Designing a minibinder against a RelE/ParE family toxin

The target is a type II toxin-antitoxin system RelE/ParE family toxin from Paratractidigestivibacter sp.

Target sequence: MAFNVEVSNEFQANYIEASDYLVRCNESGKAVANLAADVEGLMHLLAEFPRMYPVREEESRKAGIELRATAAGRYILCYHVGEWTVHLYALRHQLPDPGAADWAALAGE

Starting binder sequence: SYSEAFSESFFQKVKDKTKELAEEKGLDIDDDDIDEIFDEVLEISEGLSSEKRFILYAGIYDLLSFAIFKGASKKTLAKIVKVLKKRFKKA

This is the structural model for those sequences.
């Protein structure tokens, strides 16, 4: 059946920080509503297709655990696939273009 | 269990942050008002999986923090919880 989805303390803290920022910076509330919808949608999708998104090789090596990632709007949702559970690991803000150093940092050296 | 302990910690974190925001904005909403609101949120959470509890607590925080930042009354906060109650209790 579907995988369980569990949310780490780090992800919870990342989400609160993102929500606080978006609420303060976006007068309409649309940005935080979109983030909430994106995260909830990914939780449902990953429960069904946990290995849908690519492994982040360098981040996995540094963390000592297999990490996968995908976009949630302007954020990157990072997760680990366990035996029967998807563990939401981190939620980080993407870097703006054309200084998309985010991908260079994720690729590491 | 470990996931149950994490759920309770996140609930308390969201509640504490909500109180902090209400004080920051100088609203006429005291800690007892917020305690009552979150008692109702806790009631809604009964029987929910850890995934659904996260969605509930994160969602309520987003809605309450936005309302508080915009200077909403405690009546507005109560309405938000009532809407969430219907959403999570519908068969």
């Amino acid at each position: 059946m579907a995988f369980n989805v569990e949310v780490s303390n780090e992800f919870q803290a990342n989400y609160i920080e993102a929500s606080d920022y978006l609420v303060r910076c976006n007068e309409s509330g649309k940005a935080v509503a979109n983030l909430a919808a994106d995260v909830e949608g990914l939780m449902h999708l990953l429960a069904e297709f946990p290995r849908m998104y690519p492994v982040r090789e360098e981040e996995s090596r540094k963390a000592g655990i297999e990490l996968r990632a995908t976009a949630a709007g302007r954020y990157i949702l990072c997760y680990h696939v366990g035996e029967w559970t998807v563990h939401l690991y981190a939620l980080r803000h993407q870097l703006p273009d054309p200084g998309a150093a985010d991908w260079a940092a994720l690729a590491g050296e | 269990s470990y996931s149950e302990a994490f759920s309770e910690s996140f609930f308390q974190k969201v509640k504490d942050k909500t109180k902090e925001l209400a004080e920051e904005k100088g609203l006429d909403i005291d800690d007892d008002d917020i305690d009552e609101i979150f008692d109702e949120v806790l009631e809604i959470s009964e029987g929910l999986s850890s995934e659904k509890r996260f969605i509930l607590y994160a969602g309520i925080y987003d809605l309450l923090s936005f309302a508080i930042f915009k200077g909403a009354s405690k009546k507005t906060l109560a309405k938000i919880v009532k809407v969430l109650k219907k959403r999570f209790k519908k068969a």

All structures and binding effects described here are computed, and experiments would be needed to confirm them.

1. What happens when the starting design, our first template, takes I to M at position 55 and D to F at position 62? Both lie in binder helix 3, where I55 rests against target E40 and M43, while D62 hydrogen bonds to target Y15 and S19 and touches V32. Prediction: Binding is much weaker, and the template stays. The variant cannot be placed reliably on the target. A bulky ring may crowd position 62, but either mutation could be responsible.

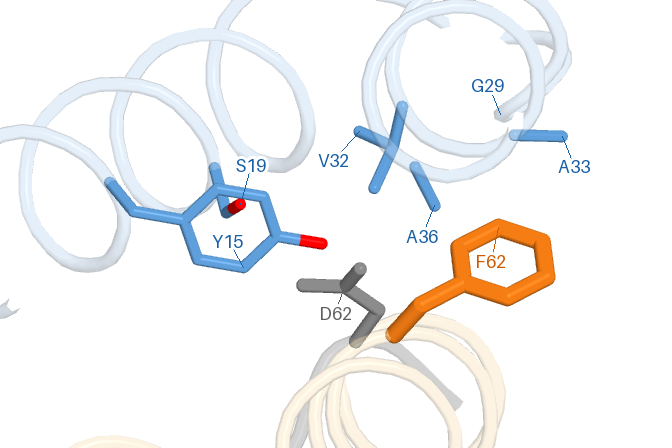
D to F at position 62 near target Y15, S19 and V32, with the old side chain gray, the new one orange and target residues blue. Dashes in these pictures mark polar contacts in a single prediction; a bond that most other predictions lack is treated as absent in the text.

2. How does the binder fare with K to Q at position 17 and D to V at position 62? K17, in helix 1, touches target I16 and forms a salt bridge with D20, and D62 bonds to target Y15 and S19. Prediction: Binding weakens sharply, so neither mutation is kept. Q17 makes no lasting contact, V62 touches target Y15 and V32 without hydrogen bonding, and binder Y61 loses its bond to target D20. These losses may add up, though their shares are unknown.

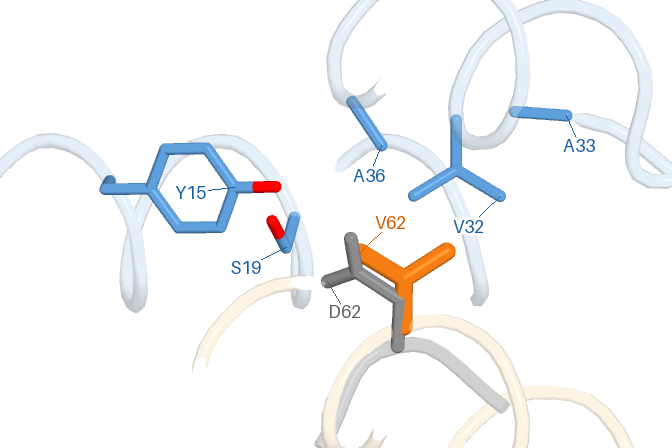
D to V at position 62, with target Y15, S19 and V32.

3. What does E to V at position 51 do? In helix 3, E51 lies against target M43 and hydrogen bonds to H44. Prediction: Binding is about the same, and the template is unchanged. V51 keeps M43 and reaches target V5, so added nonpolar contact may offset the lost hydrogen bond.

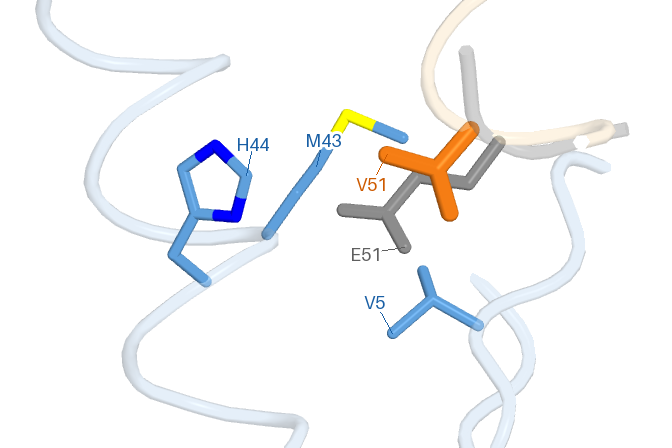
E to V at position 51, with target V5, M43 and H44.

4. What follows from L to W at position 21? L21, in helix 1, only grazes target R24. Prediction: Binding is stronger, and this variant becomes the template. W21 lies against target D20, V23 and R24. Its broad ring probably covers surface that leucine cannot reach, and tryptophan generally pairs well with arginine.

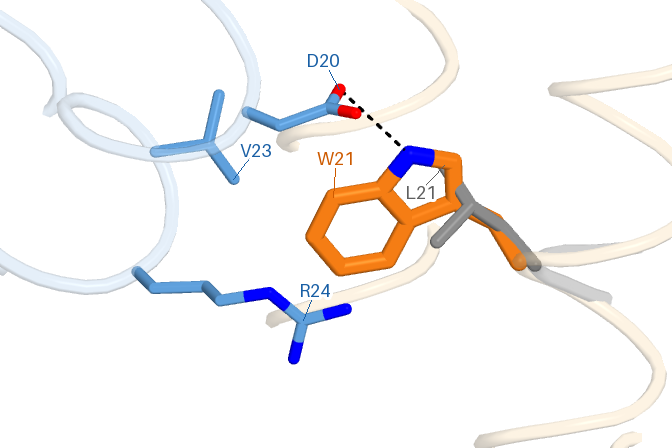
L to W at position 21, with target D20, V23 and R24.

5. What is the effect of A to F at position 58? The small A58 in helix 3 sits against target Y15. Prediction: Binding is weaker, so alanine stays. F58 reaches target V7, F11, Y15 and V39, but binder F54 loses target F11, and binder F6 loses V7 and Q12. The new ring seems to compete with its neighbors for space, so touching more residues need not mean a better fit.

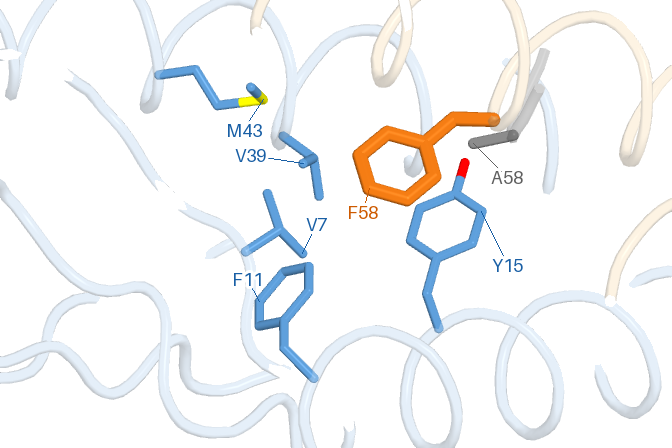
A to F at position 58, with target V7, F11, Y15 and V39.

6. What about F to R at position 6 with E to M at position 51? In the template, the loop residue F6 touches target V7 and Q12, and E51 touches target M43. Prediction: The pair gives stronger binding, and both mutations enter the template. R6 has no persistent target contact, M51 nestles against target V5 and M43, and binder K13 gains a hydrogen bond to target Q12. Methionine plausibly suits this nonpolar patch, but valine reached the same residues without benefit, and neither mutation can be credited alone.

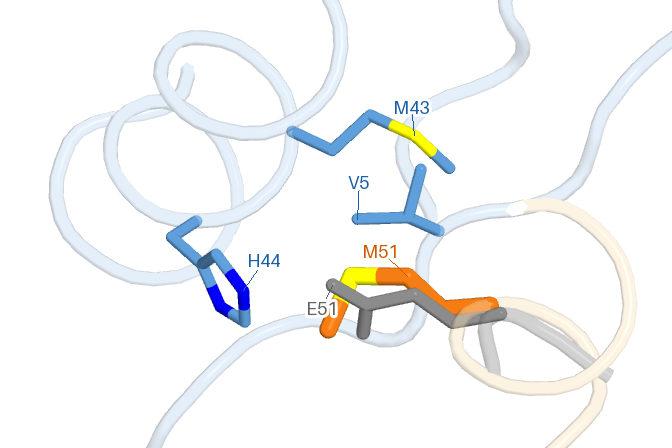
E to M at position 51, with target V5, M43 and H44.

7. How does K to P at position 13 affect binding? K13, in helix 1, hydrogen bonds to target Q12 and leans on I16. Prediction: Much weaker binding results, and the mutation is dropped. P13 only skims those residues. Contacts shift elsewhere too, with binder F10 losing target I16 and binder Y61 losing its bond to D20. Proline lacks the backbone hydrogen a helix needs, so it probably distorts helix 1.

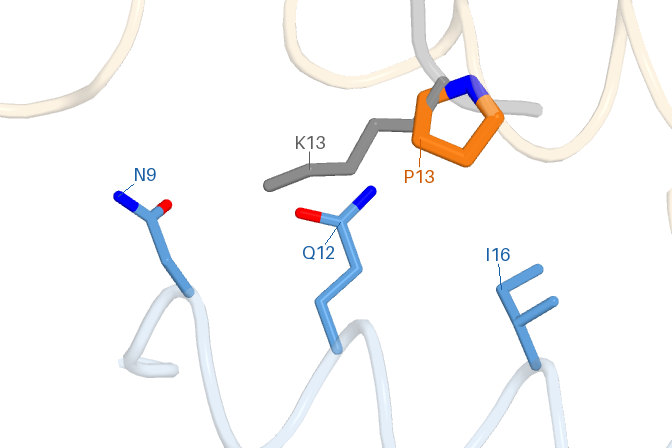
K to P at position 13, with target N9, Q12 and I16.

8. What comes of F to H at position 10? F10, in helix 1, rests on target Q12 and I16. Prediction: Binding is far weaker, and F10 remains. H10 keeps both contacts and adds a hydrogen bond to Q12, but the binder loses the bonds from K13 to target Q12 and from Y61 to target D20, along with W21's contact with R24. A smaller, more polar ring probably seats this helix less well against I16.

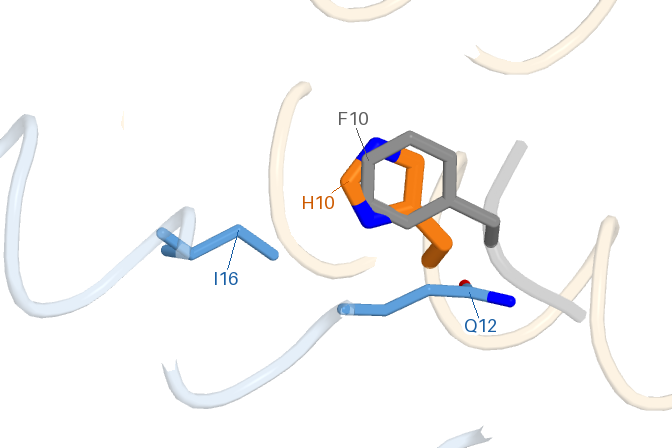
F to H at position 10, with target Q12 and I16.

9. How does the binder respond to K to L at position 17 with F to L at position 54? K17 touches target I16 and pairs with D20, while F54, in helix 3, sits among target V7, F11, Y15 and M43. Prediction: Binding becomes much weaker, and the template stands. No dependable bound arrangement emerges. Leucine may underfill the hydrophobic site around F54, although the change at position 17 could also contribute.

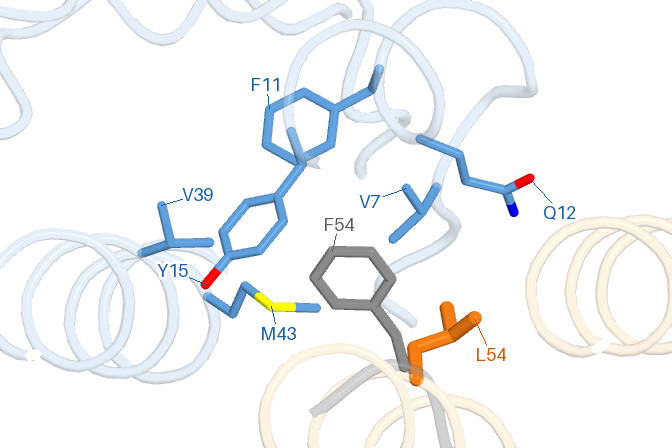
F to L at position 54, overlaid on the template's pose, with target V7, F11, Y15 and M43.

10. What happens with D to A at position 62? D62 hydrogen bonds to target Y15 and S19 and touches V32. Prediction: Binding hardly changes, and D62 is retained. A62 makes only glancing contacts, while the backbone of binder A58 picks up a hydrogen bond to target Y15. The aspartate's bonds thus appear dispensable. The losses in variants 1 and 2 may instead reflect a bulky or branched side chain here, or the accompanying mutations.

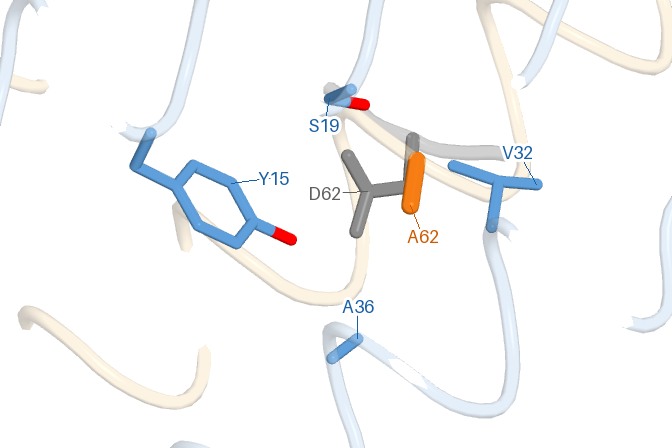
D to A at position 62, with target Y15, S19, V32 and A36.

11. What do W to Q at position 21 and S to V at position 65 do together? W21 covers target D20, V23 and R24, while S65, in helix 3, just brushes target S19 and V23. Prediction: Binding is weaker, and both are discarded. Q21 hydrogen bonds to target D20 and R24, and V65 meets V23. Those bonds probably do not replace the broad tryptophan surface, though valine's effect is not isolated.

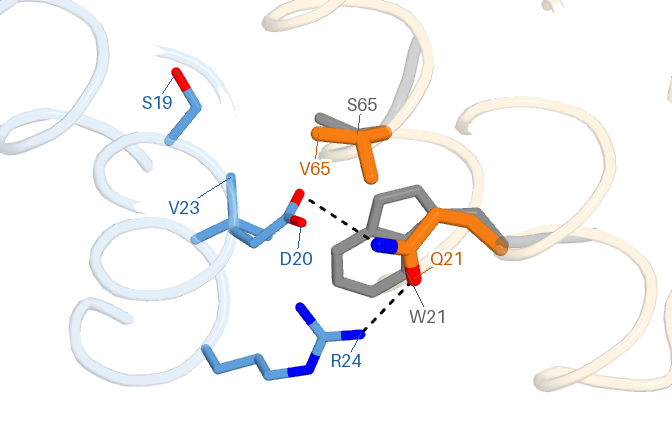
W to Q at position 21 and S to V at position 65, with target S19, D20, V23 and R24.

12. How does K to L at position 13 turn out? K13 bonds to target Q12 and touches I16. Prediction: Binding stays about level, as does the template. L13 loses the bond and only grazes I16. This suggests that proline's cost came from the backbone more than from removing lysine.

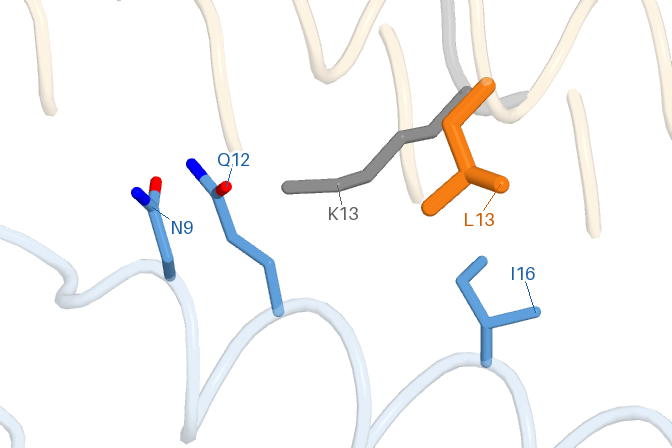
K to L at position 13, with target N9, Q12 and I16.

13. What about K to N at position 13 with I to Q at position 55? K13 contacts target Q12 and I16, and I55 lies against target E40 and M43. Prediction: This variant binds much more weakly and is set aside. N13 keeps only I16, and Q55 has just faint contact with target E40, M43 and H44. Lost nonpolar contact at position 55 is a plausible cause, but asparagine is also a poor helix former.

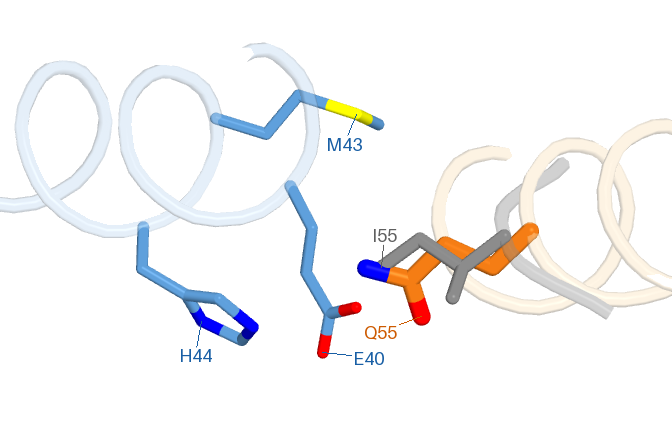
I to Q at position 55, with target E40, M43 and H44.

14. What results from I to F at position 55 with F to Y at position 69? Both are in helix 3, with I55 against target E40 and M43, and F69 against target V23 and R24. Prediction: Binding weakens, so the template is kept. Those contacts persist, F55 adds target H44, and Y69 hydrogen bonds to the backbone of target R24. The contacts do not explain the decline.

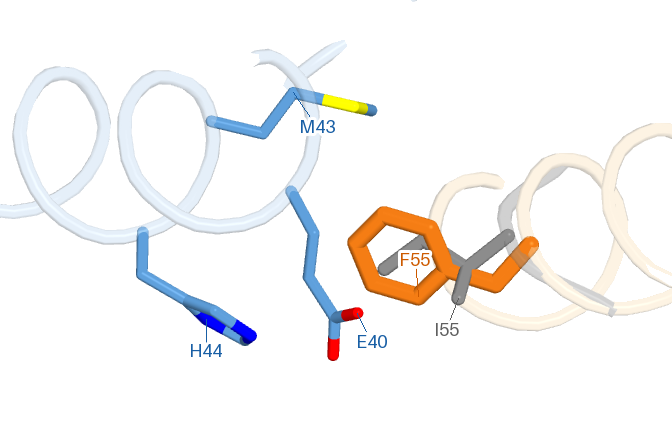
I to F at position 55, with target E40, M43 and H44.

15. What is the effect of K to Q at position 13? K13 reaches target Q12 and I16. Prediction: Binding is essentially unchanged, and lysine stays. Q13 is only loosely in touch with either residue. Like leucine, glutamine sits comfortably in a helix, which may matter more here than the bond to Q12.

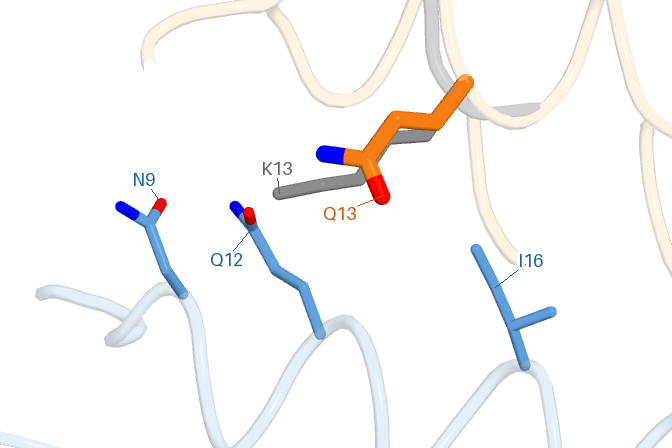
K to Q at position 13, with target N9, Q12 and I16.

16. How does the binder fare with K to H at position 17? K17 touches target I16 and forms a salt bridge with D20. Prediction: There is little difference in binding, and the mutation is not adopted. H17 keeps I16 but gives up the salt bridge. That charge pair therefore seems optional, and its loss alone is unlikely to explain variants 2 and 9.

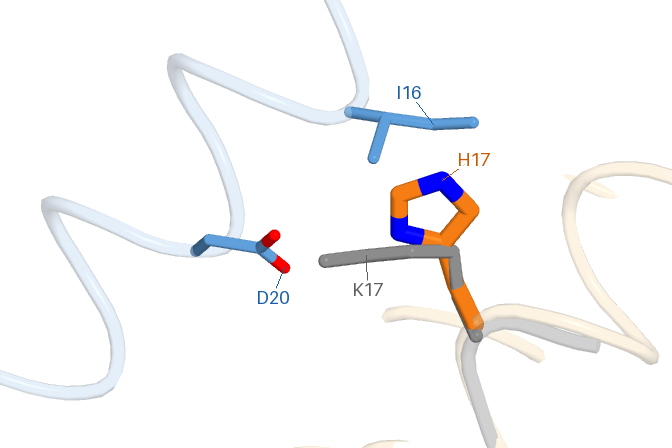
K to H at position 17, with target I16 and D20.

17. What follows from W to D at position 21 with K to N at position 70? W21 spans target D20, V23 and R24, while K70, in helix 3, now only skims target E27. Prediction: Weaker binding leaves the template in place. D21 forms a salt bridge with target R24 but sits near the negative D20, and N70 holds no regular contact. Charge repulsion and loss of the ring are likely causes, though position 70 may contribute.

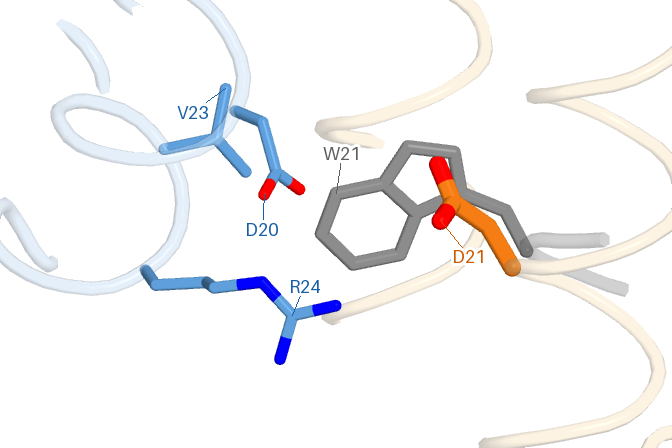
W to D at position 21, with target D20, V23 and R24.

18. What does F to Q at position 69 do? F69 lies against target V23 and R24. Prediction: Binding remains much the same, and the template does not change. Q69 keeps V23 and loses R24. The ring appears unnecessary here, perhaps because binder W21 covers the same target residues.

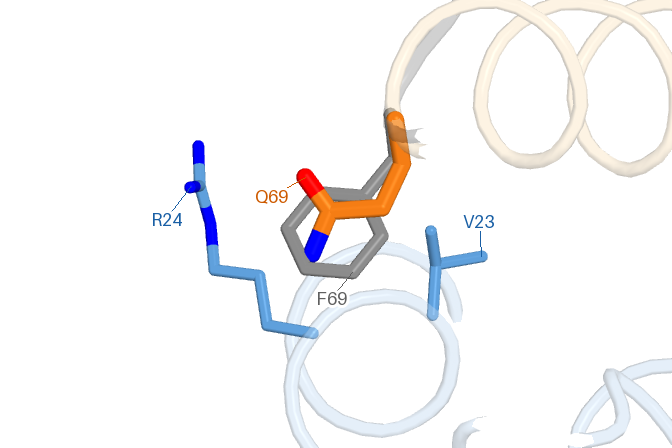
F to Q at position 69, with target V23 and R24.

The best design overall is variant 6, which carries F to R at position 6, L to W at position 21 and E to M at position 51. Its modelled interface is confident, and its predicted binding is stronger than that of the starting design.

Final binder sequence: SYSEARSESFFQKVKDKTKEWAEEKGLDIDDDDIDEIFDEVLEISEGLSSMKRFILYAGIYDLLSFAIFKGASKKTLAKIVKVLKKRFKKA

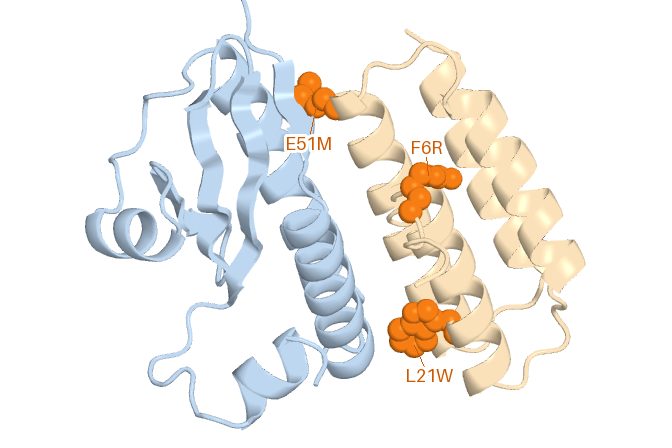
The whole final complex, with the target pale blue, the binder pale orange and side chains that differ from the start as orange spheres.

What does this target want from a binder? The predictions favor two intact helices presenting well-fitted nonpolar side chains. In binder helix 1, the clearest preferences are phenylalanine at position 10, against target Q12 and I16, and tryptophan at position 21, across target D20, V23 and R24. In helix 3, they favor a small residue at position 58 beside target Y15. They also support keeping M51, F54 and I55 around target M43, although that evidence comes from paired mutations. Binder Y61, bonded to target D20, and F66, against target V23 and the E27 to G29 loop, are part of the interface but are never varied.

Binder positions 13, 17, 62 and 69 each accept at least one substitution with little change in predicted binding, and aspartate or alanine serves at position 62. The predictions argue against proline at position 13, extra bulk at position 58, and trading the rings at positions 10 and 21 for smaller polar side chains, even when these add hydrogen bonds or a salt bridge.